Biochemist: The target is 5-formyltetrahydrofolate cyclo-ligase from Chlamydia: MTDPKIEKSALRKLFISIRRDLSEERKHEASSAVASFVRSFSKESVVLSFVSFNHEIDMQEANRILIQKCTLALPKIDQENLYPVLIPSIDDLISVVHPKDPFSKQTPISSDKITHVLVPGLAFDQQGYRLGYGHGFYDRWLAQHPYPSIRTIGIGYCEQKIDRLPQESHDIPLSQIYLC

The starting binder is a nanobody: EVQLVESGGGVVQPGGSLRLSCAASGFTFSSNIMYWYRQAAGIERELIASIINAGITYYVKSVKGRFTISRDNSENTMYLQMNSLRAEDTGLYYCAKQTPRFLYPGGPPEEPKYYWGQGTLVTVSS

The two are predicted to dock like this:
């Protein structure tokens, strides 16, 4: 019986490599697809998105669209917890450097107002599980806010699809996965 | 084929207790979040409780402290223990599960797919 943590560690290395080796054409195609995808959200949507790092799908254009179309929140990471903070303007979005930057000047938003959560990951499986970087921020936040009215959407490249991920008891499945 | 079958509903006096069951088949029960909803007459279905693997649970305020959701993954069964029942708890109780949806460029935006049981009626009256 293989330890899920050891198997996940090996899969992280694999999918980091797969994502890094994607062509610039594929990366541009995917970022354009996500930008188009978020145009379908209603003006009443309150979207917890993310700021891309490393080789994640570039969310820059998508986040600009979300600010203009609806309500954008971004995650502030404080030690081991994820806190949604409201991003009301393009200027505020430009001032955000990294997901872990202090947002002490930004207004926290109540989690019960969130309608959509866009979730990054290294891989996504057929049962809705994702492989993250191993810190558990999203799994803990989702466990504390299991409202069916919140649509949890994994965002990834088609190349990040896997048949089955090893599961741990704290893993939370997503309701939707957008692959581009 | 996914099937969810509720049982355990009935007529009970205020302050009484009932235990509902949801027998599940056709999917990997242990890897799914399971939900209890209820529907009173003239009202849309509303979430009342949910349970994730390893006993992580959520309750709406109106039932917290009175209702307990649990699951037995070896029997593919979810339960709802309802204590201190009130007239306002009267309604049709459903178990439910979500199935993840894969979305692709150019496709329509689609809501997550839900599966529902037939419901079991709980009546709280004196």
């Amino acid at each position: 019986m293989t330890d899920p943590k050891i198997e996940k560690s090996a899969l992280r290395k694999l999918f980091i490599s797969i994502r890094r080796d994607l062509s610039e054409e594929r990366k541009h195609e995917a970022s354009s697809a996500v930008a188009s995808f978020v145009r379908s959200f209603s003006k009443e949507s309150v979207v917890l998105s993310f700021v891309s790092f490393n080789h994640e799908i570039d969310m820059q254009e998508a986040n600009r669209i979300l600010i203009q179309k609806c309500t954008l929140a971004l995650p502030k990471i404080d030690q081991e917890n994820l806190y949604p903070v409201l991003i009301p303007s393009i200027d505020d979005l430009i001032s955000v450097v990294h997901p872990k930057d202090p947002f002490s000047k930004q207004t926290p938003i109540s989690s019960d107002k969130i309608t959509h959560v866009l979730v990054p990951g290294l891989a996504f499986d057929q049962q809705g599980y994702r492989l993250g970087y191993g810190h558990g921020f999203y799994d803990r936040w989702l466990a504390q806010h299991p409202y069916p009215s919140i649509r949890t959407i994994g965002i990834g490249y088609c190349e990040q699809k896997i048949d089955r991920l090893p599961q741990e008891s704290h893993d939370i499945p997503l309701s939707q996965i957008y692959l581009c | 084929e996914v099937q969810l079958v509720e049982s355990g509903g009935g007529v009970v006096q205020p302050g009484g207790s009932l235990r509902l069951s949801c027998a599940a088949s056709g999917f990997t029960f242990s890897s799914n979040i399971m939900y209890w909803y209820r529907q009173a007459a003239g009202i849309e279905r509303e979430l009342i409780a949910s349970i994730i693997n390893a006993g992580i649970t959520y309750y709406v305020k109106s039932v917290k402290g009175r209702f307990t959701i649990s699951r037995d993954n070896s029997e593919n069964t979810m339960y709802l223990q309802m204590n201190s029942l009130r007239a306002e708890d009267t309604g049709l109780y459903y178990c439910a599960k979500q199935t993840p949806r894969f979305l692709y460029p150019g496709g329509p935006p689609e809501e997550p797919k839900y599966y529902w049981g037939q419901g079991t009626l709980v009546t709280v009256s004196s």

Where do they meet?

Structural biologist: Numbering each chain sequentially, the binder's CDR3 loop pairs backbone to backbone with the target strand around I177 and L179. CDR1 meets target Y129, and CDR2 lies near target A143 to Y147. The structures, and every verdict on whether binding strengthens, weakens or holds, are computed rather than measured.

Biochemist: What does I to N at position 52 do?

Structural biologist: This CDR2 isoleucine only grazes target A143, P146 and I172. Predicted affinity rises, making this design the incumbent, the base for further swaps. The asparagine hydrogen-bonds to the target's A143 backbone, and binder N53 to that of D171, which probably anchors the loop.

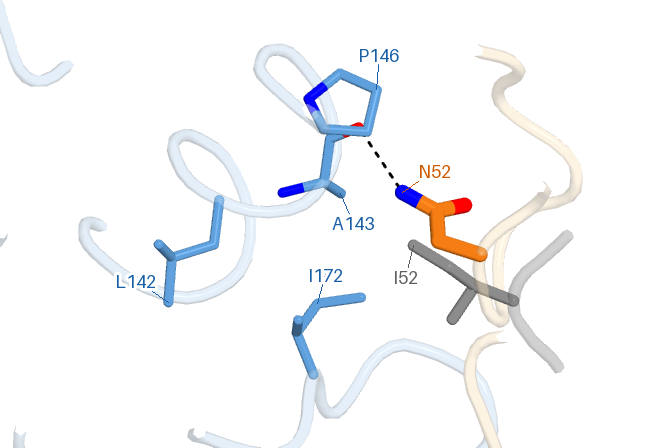
I (gray) to N (orange) at position 52, with target A143, P146 and I172 (blue). In every panel, a dashed line is a polar contact in that particular model; the text goes by what most predictions agree on, which may be fewer bonds.

Biochemist: And Y to V at position 58?

Structural biologist: The CDR2 tyrosine rests against target P146, Y147 and P148. Predicted affinity falls. Valine keeps the first two but seems too short to reach P148.

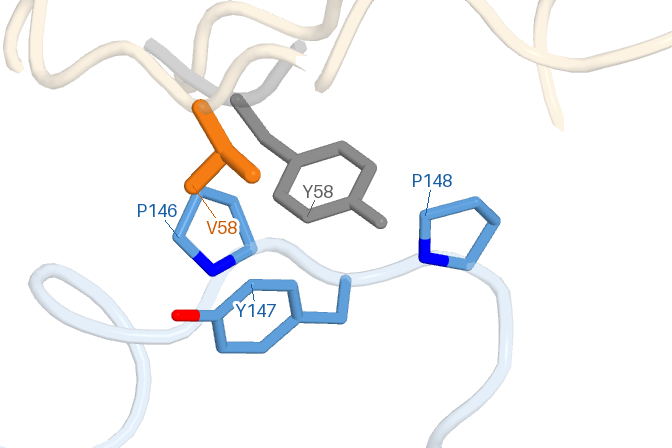
Y to V at position 58, with target P146, Y147 and P148.

Biochemist: In CDR3, P to V at position 100?

Structural biologist: Proline contacts target Q127 and G128. Predicted affinity rises, and the swap is kept. Valine adds target Q176 and I177, apparently filling the space better, while binder E110 takes over from E111 in a salt bridge to target R151.

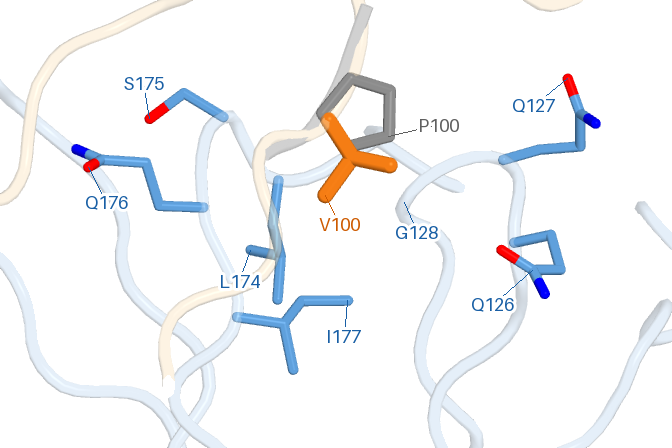
P to V at position 100, with target Q127, G128, Q176 and I177.

Biochemist: What about Y to M at position 58, Q to R at 98 and E to Q at 110 together?

Structural biologist: On the target, the tyrosine touches Y147 and P148, the glutamine S175, and the glutamate H116, R151 and Q176. Predicted affinity falls sharply. Methionine misses target P148, arginine stays against S175, and the R151 salt bridge returns to binder E111. No single swap can be blamed.

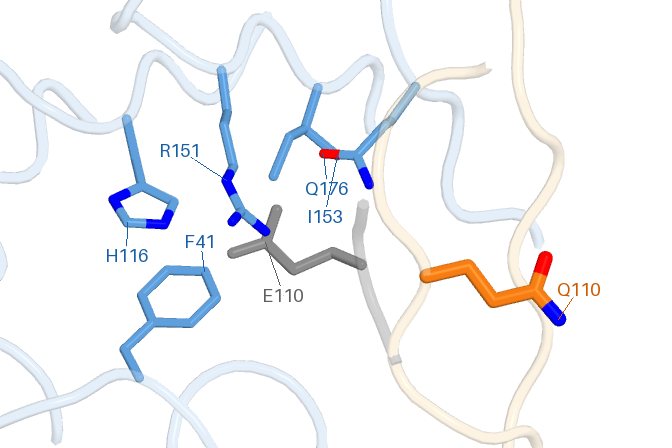
E to Q at position 110, with target H116, R151 and Q176.

Biochemist: N to D at position 53?

Structural biologist: The asparagine bonds to the target's D171 backbone. There is a large fall in predicted affinity. Aspartate forms a salt bridge with target R164, but the binder shifts, losing hydrogen bonds to target Y129 and A143. The amide's hydrogen-bond donor probably matters.

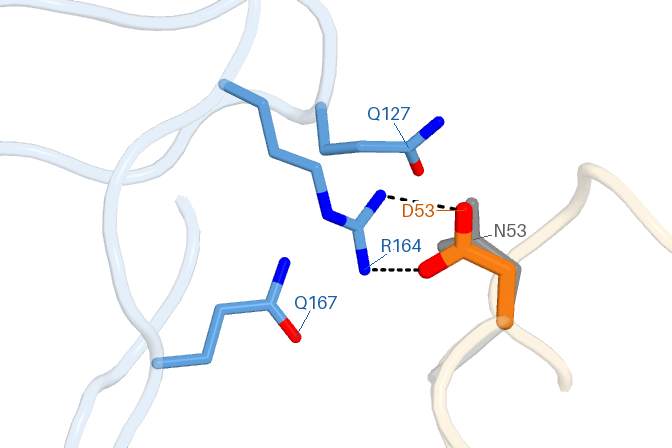
N to D at position 53, old binder overlaid on the new pose, with target Q127, R164 and Q167.

Biochemist: P to S at position 112?

Structural biologist: This CDR3 proline leans on target R151. Predicted affinity falls steeply. Serine bonds to the target's S175 backbone, while binder E110 loses its bond to target H116. The rigid ring may brace this end of the loop.

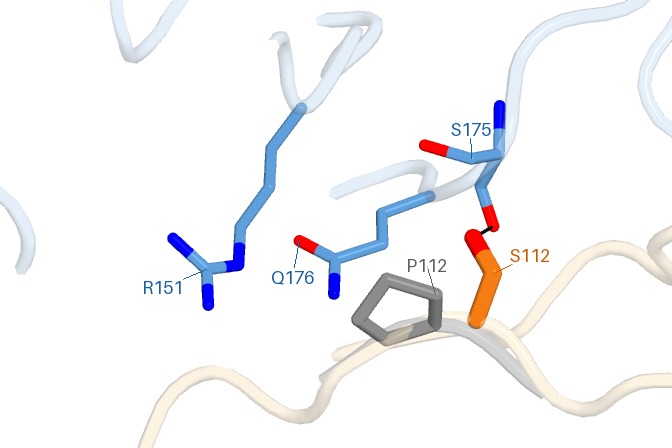
P to S at position 112, with target R151, S175 and Q176.

Biochemist: How does G to E at position 107 fare?

Structural biologist: The CDR3 glycine has no lasting target contact. Predicted affinity rises, giving a new incumbent. Glutamate only brushes target F37 and Y178, but binder P109 settles onto target F37 and F41, so the benefit may be indirect. Binder E110 loses its salt bridge.

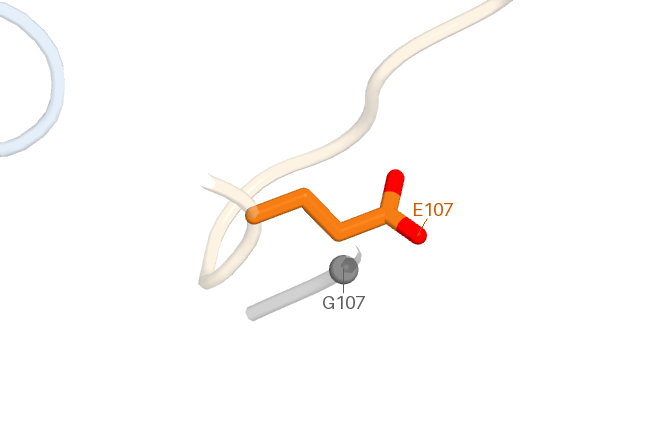
G to E at position 107, with no target residue close enough to draw.

Biochemist: R to Q at position 101?

Structural biologist: The arginine's backbone pairs with target S175 and I177. Here predicted affinity falls. Glutamine preserves that pairing and bonds to target Q176, but binder V100 loses contact with that residue, a possible cause.

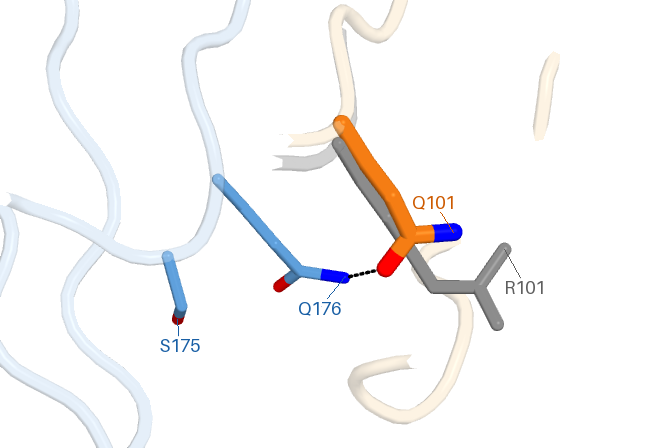
R to Q at position 101, with target S175 and Q176.

Biochemist: T to I at position 99?

Structural biologist: The CDR3 threonine scarcely reaches target S175. Predicted affinity holds about level, so the incumbent stays. Isoleucine is equally peripheral, though neighbouring binder residues lose some packing.

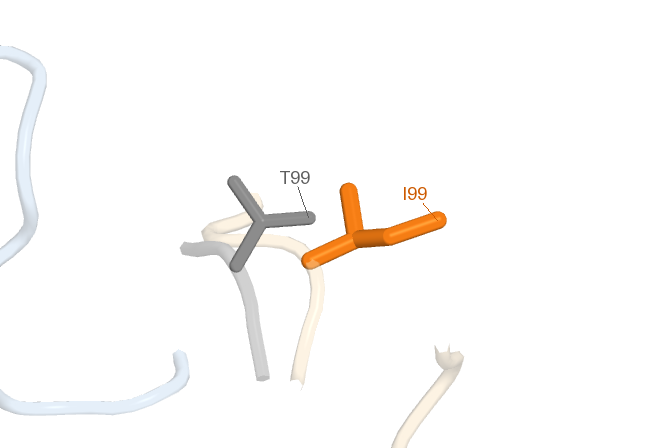
T to I at position 99, with no target residue close enough to draw.

Biochemist: And P to S at position 108?

Structural biologist: The proline skims target F37 and S40. Predicted affinity hardly moves, and the swap is dropped. Serine sits just as loosely, suggesting little depends on this ring.

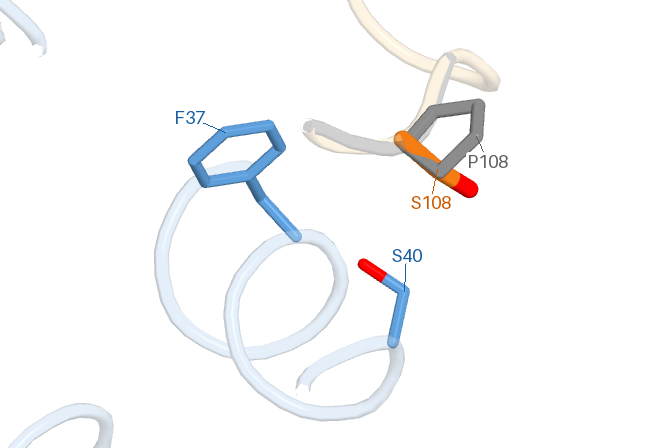
P to S at position 108, with target F37 and S40.

Biochemist: Suppose a design combines N to D at position 53, L to R at 103 and P to M at 109?

Structural biologist: On the target, the asparagine bonds to the S169 and D171 backbones, the leucine contacts F37, Q176 and Y178, and the proline F37 and F41. Predicted affinity falls. The binder shifts, with aspartate again pairing with target R164. Arginine loses target F37, while methionine extends to H116 and I153. Aspartate is a suspect, given its effect alone.

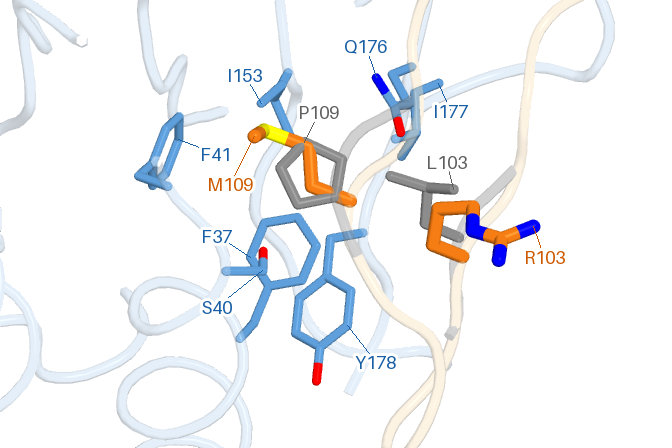
P to M at position 109 and L to R at 103, with target F37, F41 and Y178.

Biochemist: Q to E at position 98?

Structural biologist: This CDR3 glutamine lies against target S175. The swap brings a fall in predicted affinity. Glutamate adds a hydrogen bond there, but binder V100 again loses target Q176, which may outweigh it.

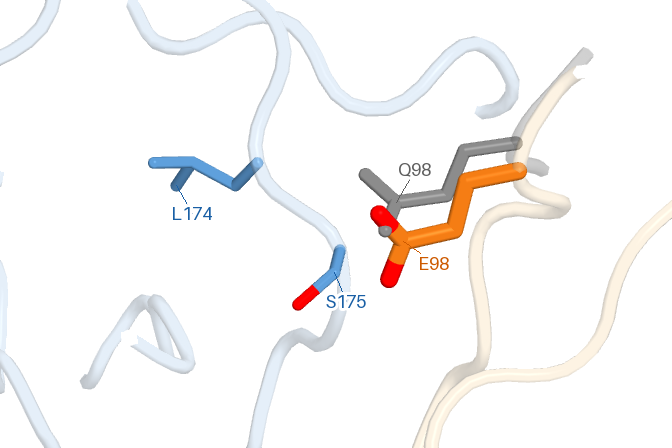
Q to E at position 98, with target L174 and S175.

Biochemist: P to N at position 109?

Structural biologist: Proline sits against target F37 and F41. Predicted affinity falls. Asparagine bonds to target S40 and R151 but gives up F41, so this aromatic patch likely prefers a nonpolar partner.

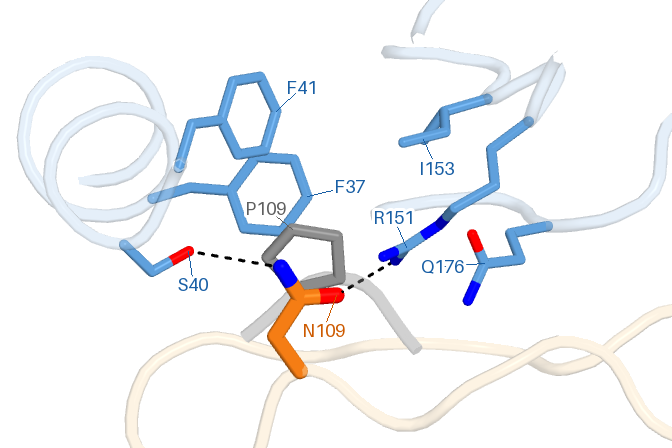
P to N at position 109, with target F37, S40, F41 and R151.

Biochemist: Back in CDR2, A to V at position 54?

Structural biologist: Alanine makes only glancing contact with target A143. Predicted affinity is essentially unchanged, and the incumbent stands. Valine reaches target H170 while binder I56 loses target A143, perhaps an even trade.

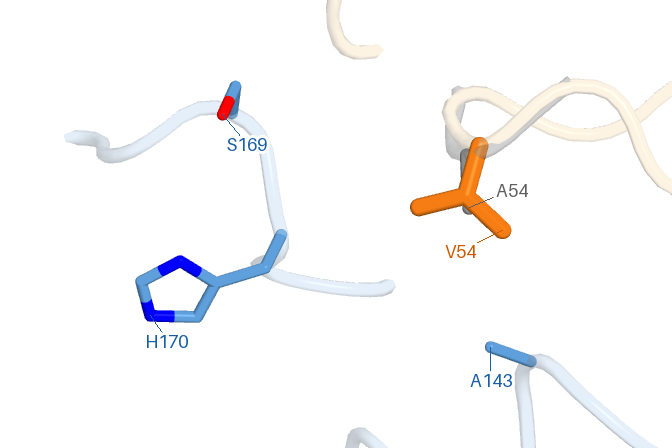
A to V at position 54, with target A143, S169 and H170.

Biochemist: What of S to T at position 31, T to Q at 99 and E to Q at 110?

Structural biologist: The CDR1 serine bonds to target Y129 and Q167, the threonine grazes S175, and the glutamate has a backbone hydrogen bond with Q176. Predicted affinity rises, and all three swaps carry forward. Binder T31 adds a hydrogen bond to target Y129 while the other two keep their contacts. That bond may help, but the swap is never tried alone.

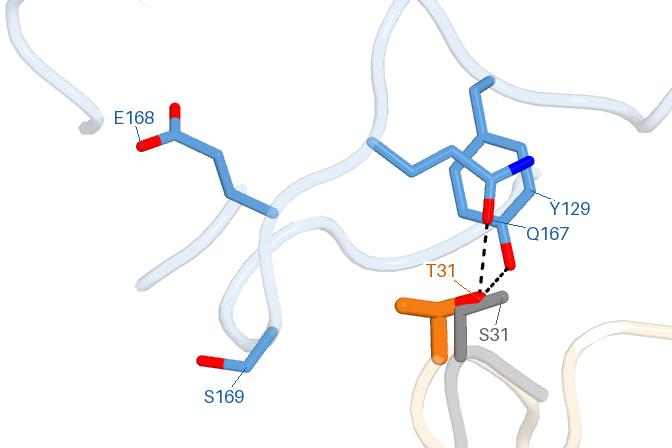
S to T at position 31, with target Y129 and Q167.

Biochemist: N to W at position 53?

Structural biologist: Asparagine holds the target's S169 and D171 backbones and touches I172. Predicted affinity falls. Tryptophan spreads over target L142, A143, H170 and I172, but those backbone bonds vanish and binder T31 loses hydrogen bonds too. Bulk seems a poor substitute for the amide.

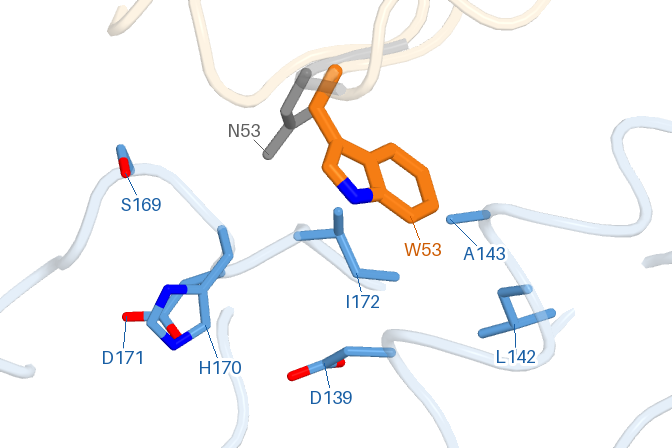
N to W at position 53, with target L142, A143, H170 and I172.

Biochemist: How about Q to Y at position 98, L to F at 103 and Q to Y at 110?

Structural biologist: In order, the old residues brush target S175, contact F37, Q176 and Y178, and bond to Q176. With this design, predicted affinity falls. Binder Y98 gains target Y147 and L174, and F103 gains target I153, yet binder T31, I56 and Y58 lose packing. The rings may unsettle the other loops, though their effects can't be separated.

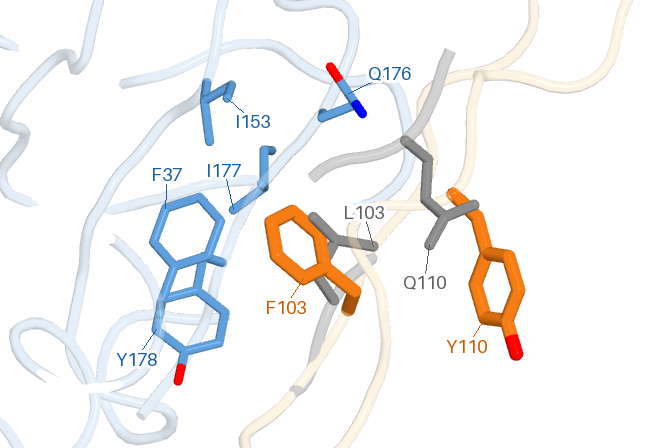
L to F at position 103 and Q to Y at 110, with target F37, I153 and Q176.

Biochemist: Q to S at position 110?

Structural biologist: Glutamine has a backbone hydrogen bond with target Q176. Predicted affinity stays about the same, leaving the incumbent in place. Serine keeps that bond, so the side chain probably matters little here.

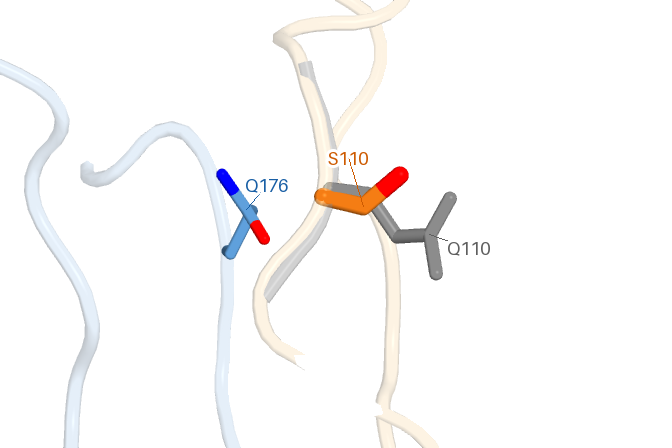
Q to S at position 110, with target Q176.

Biochemist: Which design is best overall?

Structural biologist: The one carrying T31, N52, Q99, V100, E107 and Q110. Its interface is confidently modelled, and its predicted affinity is far above the start's: EVQLVESGGGVVQPGGSLRLSCAASGFTFSTNIMYWYRQAAGIERELIASINNAGITYYVKSVKGRFTISRDNSENTMYLQMNSLRAEDTGLYYCAKQQVRFLYPGEPPQEPKYYWGQGTLVTVSS

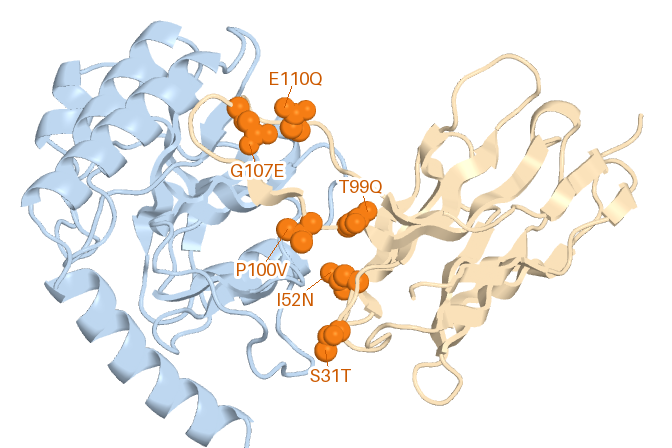
The final complex, target pale blue and binder pale orange, with side chains that differ from the start as orange spheres.

Biochemist: So what does this target want from a binder?

Structural biologist: The predictions favor a CDR3 whose backbone at 101 and 103 pairs with target S175, I177 and L179, surrounded by nonpolar packing from binder V100, F102 and L103. They prefer arginine at 101, proline at 109 against target F37 and F41, and proline at 112 against target R151. Glutamate outdoes glycine at 107.

Elsewhere they favor small, neutral hydrogen-bonding side chains at binder positions 31, 52 and 53, and tyrosine at 58 reaching target P148. Binder positions 54, 99 and 108 tolerate the single swaps tried, as does 110 once it holds only a backbone bond.

They argue against aspartate or tryptophan at 53, glutamate at 98, and trading the packed prolines for polar residues. An added hydrogen bond or salt bridge tends not to raise predicted affinity when the contacts around it are disturbed.